Minibinder mutations against a YgiT-type zinc finger protein

The site on this YgiT-type zinc finger protein, from a Candidatus Woesearchaeota archaeon, mixes aromatic and aliphatic side chains with acidic groups and exposed backbone. A binder has to cover the greasy parts while giving the polar ones partners that can replace water. All structures and binding changes described here are a computational model's predictions, not observations.

Target sequence: MIKCYECGKGNLLKKQAEYRQYDILIGKFPAEVCSKCGEVFFSSESVDKIEEKLKKKNLWGLGSQTTIGTSGNSLDIKLGKKLVEFFDLQKGQRVIIEPKSSNRFEVEIVK

The 75-residue starting binder, which is the first working design: GKEMEEIIKILKKEFKDIYKFILSQPNFPQPKPKDEEDRPYVIILAKIIRKNLGKSEEELIQKAAEKTLKWKEAQ

Predicted starting complex, target first:
């Protein structure tokens, strides 16, 4: 029996598990699920299928690294093409920016 | 010992690609190993990196190696 990679205490049970990304159901895939802590570890084949489905749904690569730039005397962050397409962002759209911690802020798009 | 050195060698081999993947795909469940036999090492390394973003490569590898050794001993 294989012990859990996270807690080290439970046994990994083979079963189908749901995978969700951005609160969107991607599917059910073969996984190992810990009998004690419930952590889910998808098989390598499942990971390939999840990646393929994310790409087909245009959900792949929405997160990215970028750097803060400048515009005149202001700082800016360039939004990637995929993020723009995912949210259907348009010039002039209103957003609410709210700090959440010392190193996080949230951008809410006003529809 | 032999076990720790082998673990560290595998983790060093995988580190750069896994770190880059986690930064580009922060929500994806886990990166794939280069060799399937190394899957447990990759899973553990990825979880350590995600929990400790901002730590040095050396510290991340050491933490992952320690967790991997404990996991192997629990088997």
């Amino acid at each position: 029996m294989i012990k859990c990679y996270e807690c080290g205490k439970g046994n990994l049970l083979k079963k189908q598990a749901e995978y969700r990304q951005y609160d969107i159901l991607i599917g059910k895939f073969p996984a190992e699920v810990c009998s004690k802590c419930g952590e889910v570890f998808f098989s390598s084949e499942s990971v390939d299928k999840i990646e393929e489905k994310l790409k087909k749904k245009n959900l792949w690569g929405l997160g990215s690294q970028t750097t803060i730039g400048t515009s005149g005397n202001s700082l800016d962050i360039k939004l990637g093409k995929k993020l723009v397409e995912f949210f259907d962002l348009q010039k002039g759209q209103r957003v609410i920016i709210e700090p959440k911690s010392s190193n996080r802020f949230e951008v809410e798009i006003v529809k | 010992g032999k076990e720790m050195e082998e673990i560290i060698k595998i983790l060093k081999k995988e580190f750069k690609d896994i770190y880059k993947f986690i930064l580009s795909q922060p929500n994806f469940p886990q990166p794939k190993p280069k060799d399937e036999e190394d899957r447990p090492y990759v899973i553990i390394l990825a979880k350590i990196i995600r929990k400790n973003l901002g730590k040095s490569e050396e510290e991340l590898i050491q933490k992952a190696a320690e967790k991997t050794l404990k996991w192997k001993e629990a088997q």

The first design changes binder phenylalanine 28 to arginine, proline 29 to aspartate and glutamine 75 to methionine. Phe28 lies against target Val47, Ile50, Glu51, Leu54 and Trp60, Pro29 against target Tyr19 and Phe42, and Gln75 hydrogen-bonds to target Lys3's backbone. The design ranks worse. Arg28 covers less of the patch, Asp29 finds no lasting partner and Met75 loses the bond. Charges probably suit this greasy surface poorly.

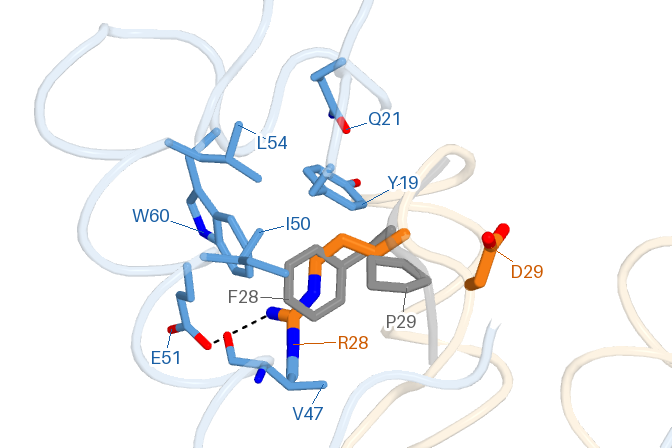
Binder Phe28 to arginine and Pro29 to aspartate near target Tyr19, Val47 and Trp60, with old side chains gray, new ones orange and target residues blue. In every panel, a dashed line is a polar contact in that particular model; only those that persist from model to model count as bonds in the text.

The next design changes the same loop, phenylalanine 28 to leucine and proline 29 to phenylalanine, plus proline 40 to leucine in helix 2, where the proline rests on target Tyr5. Predicted affinity falls. Leu40 keeps that contact and Phe29 reaches target Tyr19, Val47 and Ile50, but Leu28 disengages, suggesting that hydrophobicity alone is insufficient.

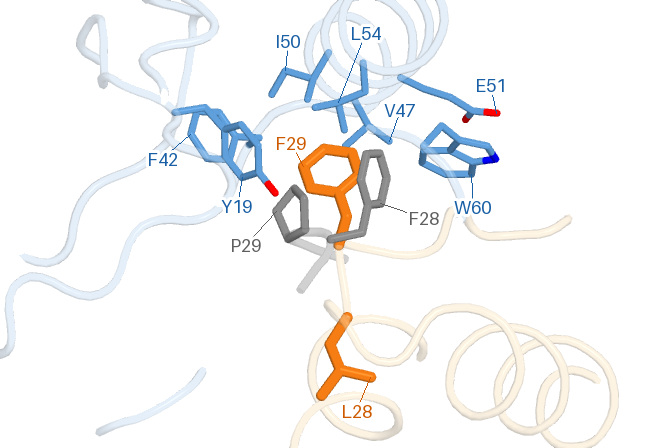
Binder Phe28 to leucine and Pro29 to phenylalanine near target Tyr19, Val47 and Ile50.

Leucine 23 to arginine, lysine 47 to arginine and glutamine 75 to lysine come together. Leu23 touches target Gln65, Lys47 pairs with target Glu6 and Glu39, and Gln75 holds target Lys3. The set is predicted to be neutral. Arg47 preserves the salt bridges and bonds to target Val40's backbone, perhaps offsetting the faint contacts of Arg23 and Lys75.

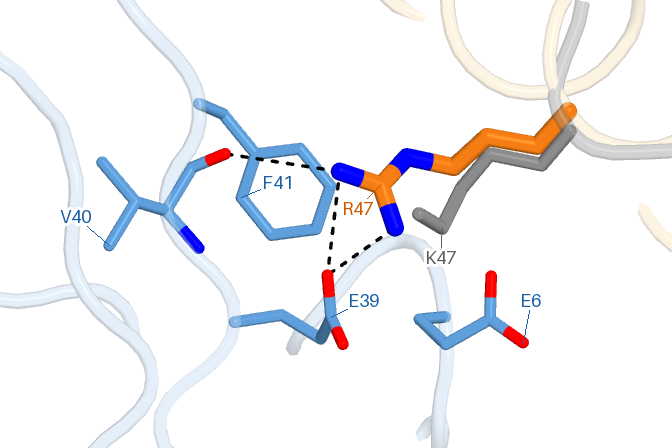
Binder Lys47 to arginine with target Glu6, Glu39, Val40 and Phe41.

Another design changes isoleucine 43 to lysine and tryptophan 71 to leucine. Ile43 sits on target Tyr5 and Phe41, while Trp71, in helix 3, touches Tyr5 and bonds to target Lys3's backbone. The pair is predicted to be severely damaging. No reliable pose emerges, so any explanation is tentative: a charge meets an aromatic patch just as the indole's surface and hydrogen-bond donor disappear.

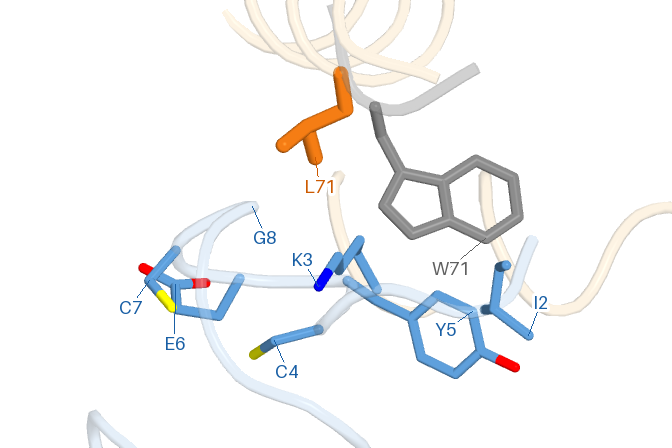
Binder Trp71 to leucine near target Lys3 and Tyr5.

Glutamine 30 to arginine is paired with arginine 39 to glutamine. Both original residues bond to target Phe42's backbone; Gln30 also touches target Val47, and Arg39 engages target Tyr5 and Glu32. By the model, this design is less likely to bind. Arg30 keeps its backbone bond and both newcomers bond to target Ser44, but the shorter, neutral Gln39 abandons the arginine's network, a plausible cost.

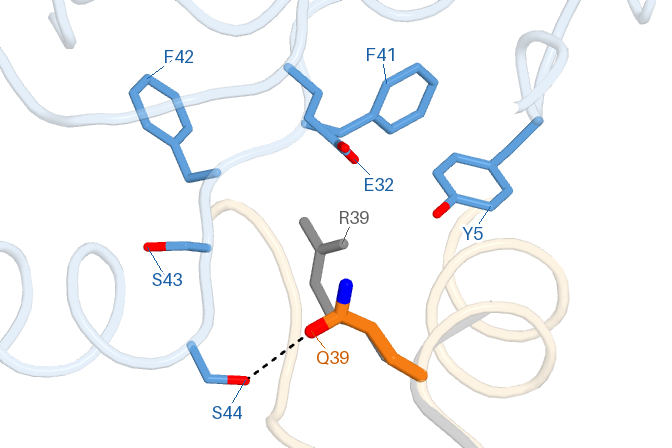
Binder Arg39 to glutamine among target Tyr5, Glu32, Phe42 and Ser44.

Serine 24 to glutamine, glutamine 25 to tyrosine and phenylalanine 28 to glutamine follow. Ser24 grazes target Gly63, Gln25 touches target Trp60, and Phe28 covers the patch around target Val47. The design ranks about the same. Tyr25 and Gln28 both meet Trp60, and binder Pro29 shifts onto target Val47 and Ile50, which may compensate for the missing phenyl ring.

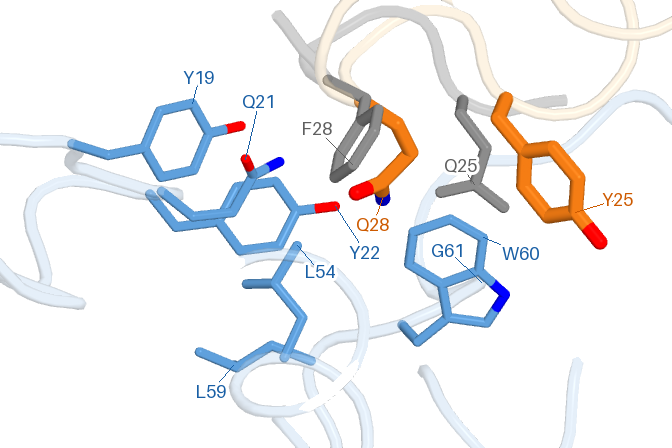
Binder Phe28 to glutamine and Gln25 to tyrosine near target Leu54 and Trp60.

In helix 2, glutamate 36 to methionine accompanies arginine 39 to histidine. Glu36 bonds to target Ser44, and Arg39 links target Tyr5, Glu32 and Phe42. Predicted affinity falls sharply. Met36 only brushes Ser44 and His39 only brushes Tyr5. Histidine, short and mostly uncharged, probably cannot replace arginine, though the lost Ser44 bond may also count.

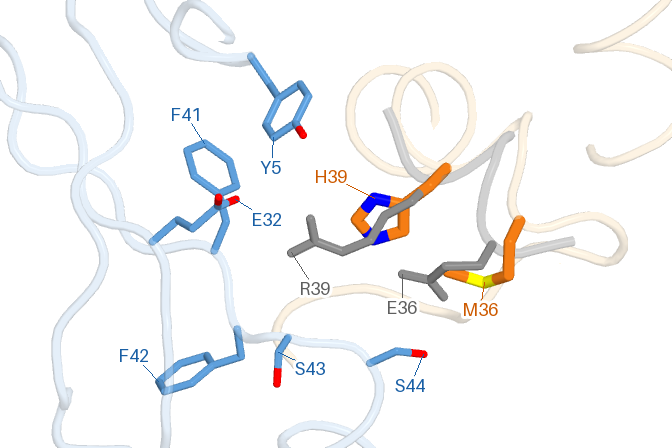
Binder Arg39 to histidine and Glu36 to methionine near target Tyr5, Glu32 and Ser44.

Glutamate 36 to serine and isoleucine 43 to tryptophan alter the residues facing target Ser44 and the target's Tyr5 and Phe41 rings. The combination is predicted to be deleterious. Ser36 loses contact. Trp43 still meets both rings, but binder Lys47 parts from target Glu6 and Phe41, possibly crowded by the indole.

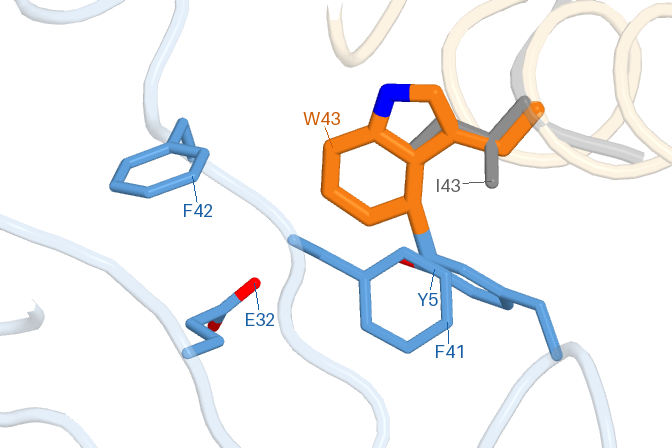
Binder Ile43 to tryptophan beside target Tyr5 and Phe41.

The next mutations are leucine 23 to tyrosine, lysine 67 to asparagine and glutamine 75 to glutamate. Leu23 meets target Gln65, while Lys67 and Gln75 bond to the backbone of target Glu6 and Lys3, respectively. This design ranks worse. Tyr23 keeps its contact, but the other two let go. Asparagine is probably too short, and glutamate cannot donate a hydrogen bond as glutamine can.

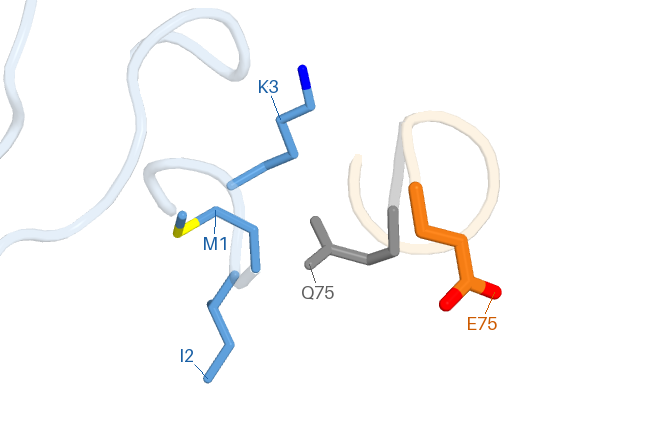
Binder Gln75 to glutamate near target Met1, Ile2 and Lys3.

Phenylalanine 28 to methionine is combined with lysine 32 to phenylalanine. Phe28 spans the hydrophobic patch, and Lys32 touches target Val47 and pairs with target Asp48. The model makes binding less likely. Met28 retains only target Trp60, and Phe32 touches target Ser44 and Val47 but cannot form a salt bridge. Binder Gln30 also loses its backbone bond, so several losses may contribute.

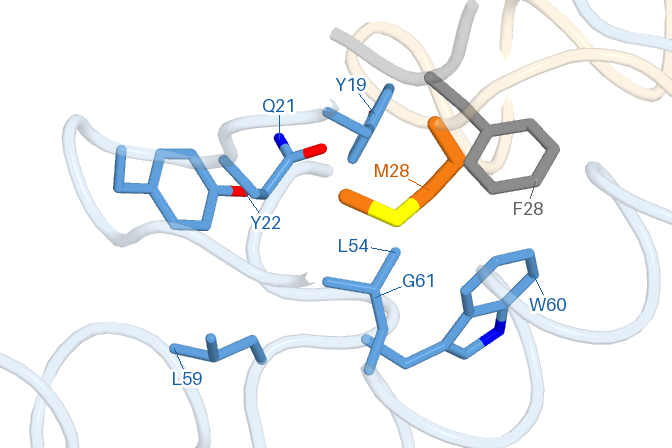
Binder Phe28 to methionine near target Leu54 and Trp60.

Glutamine 25 to serine, glutamine 30 to arginine and glutamine 75 to asparagine replace residues contacting target Trp60, Phe42 and Lys3, respectively. Predicted affinity drops. Arg30 and Asn75 keep their backbone bonds, but Ser25 leaves Trp60, and binder Arg30 and Lys32 no longer cover target Val47. Reduced packing is a possible cause.

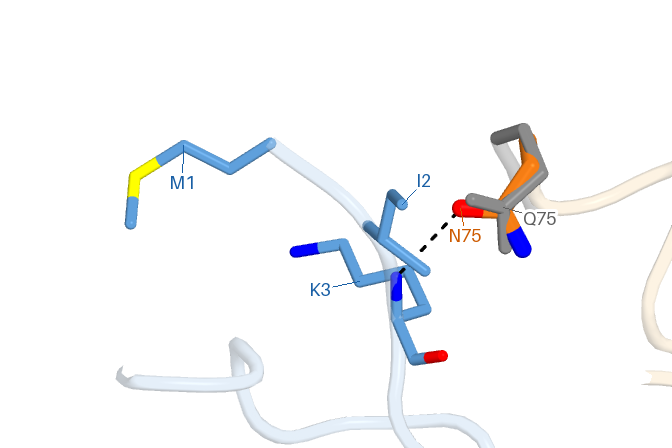
Binder Gln75 to asparagine beside target Ile2 and Lys3.

Arginine 39 to lysine and isoleucine 43 to glutamine change two neighbors of target Tyr5, the first bonding to it and the second lying against it. The pair is predicted to be damaging. Lys39 holds target Glu32 and the Phe42 backbone but misses Tyr5, suggesting that charge does only part of arginine's job. Gln43 stays on the rings, where a polar amide may be less comfortable.

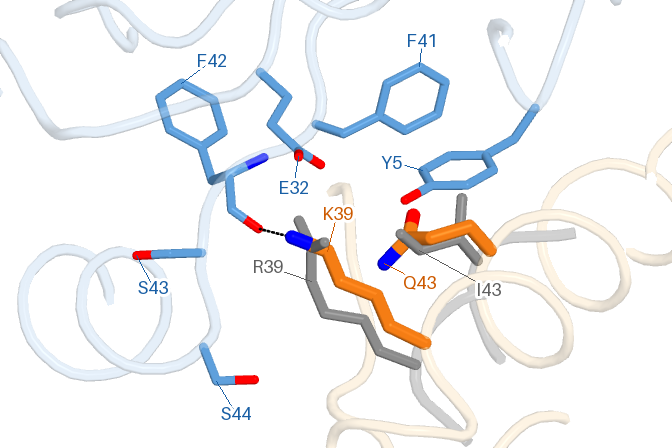
Binder Arg39 to lysine and Ile43 to glutamine near target Tyr5, Glu32 and Phe41.

Proline 29 to tyrosine, proline 33 to leucine and isoleucine 43 to leucine are tried together. Pro29 rests on target Tyr19 and Phe42, Pro33 skims target Ser44, and Ile43 covers target Tyr5 and Phe41. The design ranks better and becomes the working design. Leu43 keeps the same partners, Leu33 stays peripheral and Tyr29 has no stable contact, so the new side chains do not explain the gain. Binder Ser24 now bonds backbone to backbone with target Leu62 and Gly63, hinting that removing prolines lets the loop resettle.

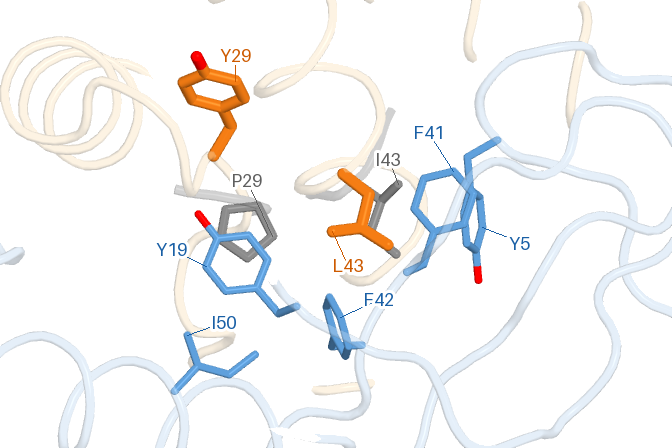
Binder Ile43 to leucine and Pro29 to tyrosine with target Tyr5, Tyr19, Phe41 and Phe42.

On this new background come arginine 39 to glutamine, proline 40 to asparagine and leucine 43 to methionine. Arg39 holds target Glu32 and the backbone of target Phe41 and Phe42, while Pro40 and Leu43 touch target Tyr5. The design ranks far worse. Asn40 bonds to Tyr5 and Met43 stays on the rings, but Gln39 has no lasting partner, making the lost arginine the leading suspect.

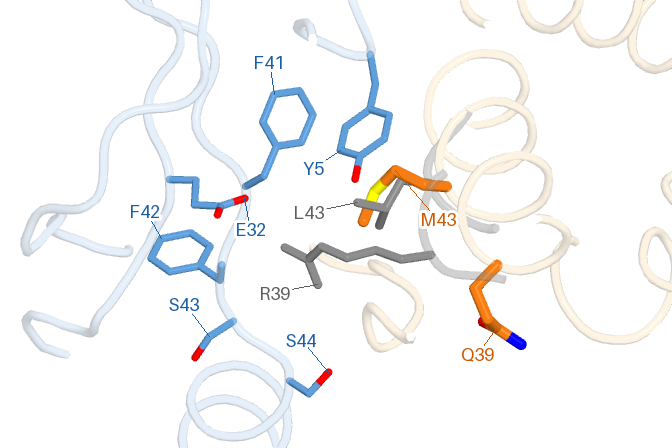
Binder Arg39 to glutamine and Leu43 to methionine near target Tyr5, Glu32 and Phe41.

Proline 26 to serine and asparagine 27 to serine alter the loop after helix 1. Pro26 touches target Leu62, and Asn27 lies against target Gln21 and Tyr22, bonding to the latter. The pair is predicted to be beneficial and joins the working design. Ser26 takes over the Tyr22 bond, while Ser27 bonds to target Tyr19 and still touches Gln21. Small hydroxyl side chains seem to suit these tyrosines.

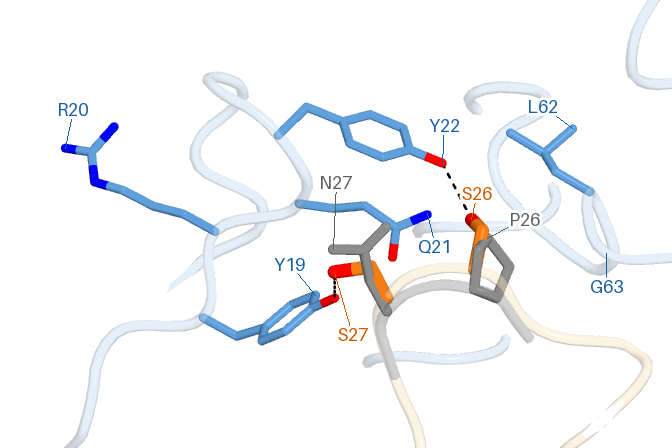
Binder Pro26 and Asn27 to serine near target Tyr19, Gln21 and Tyr22.

Serine 26 to proline, serine 27 to tyrosine and leucine 33 to proline come next. The serines bond to target Tyr22 and Tyr19, and Leu33 grazes target Ser44. Predicted affinity falls. Pro26 meets target Gly63 and Tyr27 lies on both tyrosines, but the serines' bonds vanish, along with backbone bonds from binder Ser24 to target Leu62 and binder Phe28 to Tyr19. Added stiffness and bulk may unseat the loop.

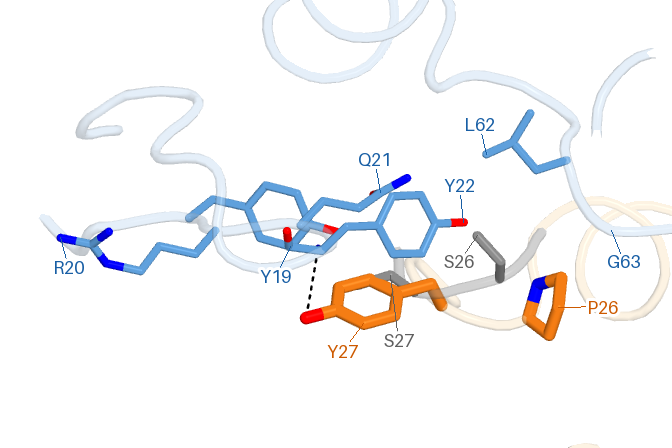
Binder Ser27 to tyrosine and Ser26 to proline near target Tyr19, Tyr22 and Gly63.

Serine 24 to threonine, arginine 39 to glutamine and leucine 43 to valine affect, respectively, the backbone pairing with target Leu62 and Gly63, the network around target Glu32, and the packing on target Tyr5 and Phe41. By the model, binding is much less likely. Val43 keeps its partners, but Gln39 disengages and Thr24 makes only glancing contact. Binder residues 25 to 27 also lose their hydrogen bonds, suggesting that both regions suffer.

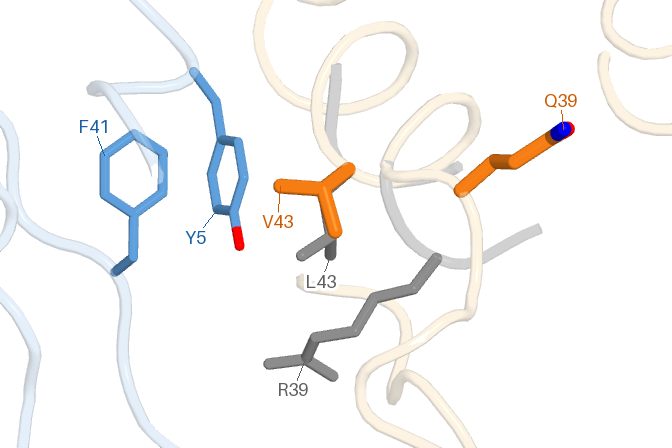
Binder Arg39 to glutamine and Leu43 to valine near target Tyr5 and Phe41, with the old binder laid onto the new pose.

Phenylalanine 21 to lysine, lysine 67 to asparagine and glutamine 75 to aspartate change residues that hold target Trp60, Glu6 and Lys3, respectively. The set is predicted to be strongly deleterious. Lys21 and Asn67 lose contact, Asp75 hardly reaches Lys3, and several of the loop's hydrogen bonds disappear. Loosening both ends of the interface at once probably explains the large drop.

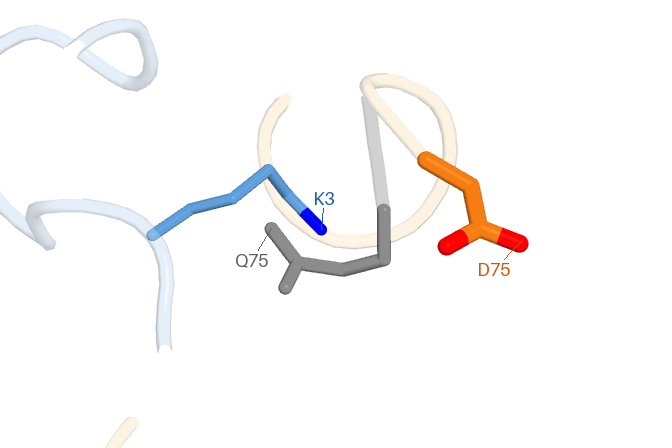
Binder Gln75 to aspartate near target Lys3, with the old binder laid onto the new pose.

The best design overall carries Ser26, Ser27, Tyr29, Leu33 and Leu43. It ranks better than the start, and its predicted interface is confident.

Final sequence: GKEMEEIIKILKKEFKDIYKFILSQSSFYQPKLKDEEDRPYVLILAKIIRKNLGKSEEELIQKAAEKTLKWKEAQ

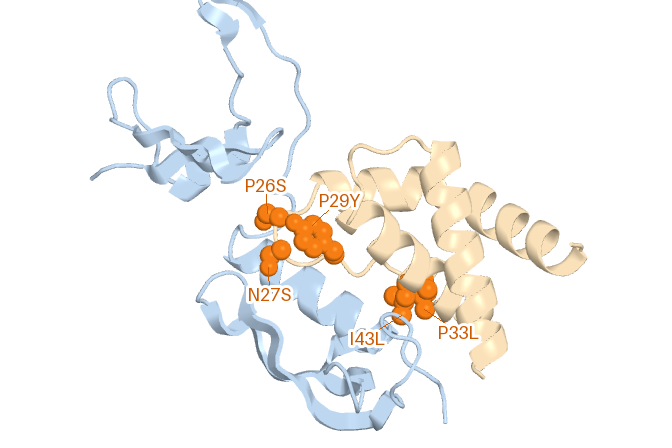
The whole final complex, with the target pale blue, the binder pale orange and side chains that differ from the start as orange spheres.

Because every design combines mutations, preferences at single positions remain inferences. The predictions most consistently favor arginine at binder position 39, long enough to join target Tyr5, Glu32 and the Phe41 and Phe42 backbone; every design replacing it ranks lower. Beside it, they favor a medium aliphatic residue at 43, with leucine in the best design, and Trp71 against the target's N-terminal segment. Around the edge, they favor retaining Lys32 and Lys67, lysine or arginine at 47, and Glu36 opposite target Ser44.

In helix 1 and the following loop, the predictions favor Phe21 against target Trp60, Ser24 beside the target's Leu62 and Gly63 backbone, small hydroxyl residues at 26 and 27, and Gln30 against target Phe42. They also favor covering target Val47 and Ile50, as Phe28 does, although a rearranged loop can compensate. They disfavor combinations that put charges on the hydrophobic patches, add bulk at 43, restore the loop prolines, or shorten Lys67 while making position 75 acidic.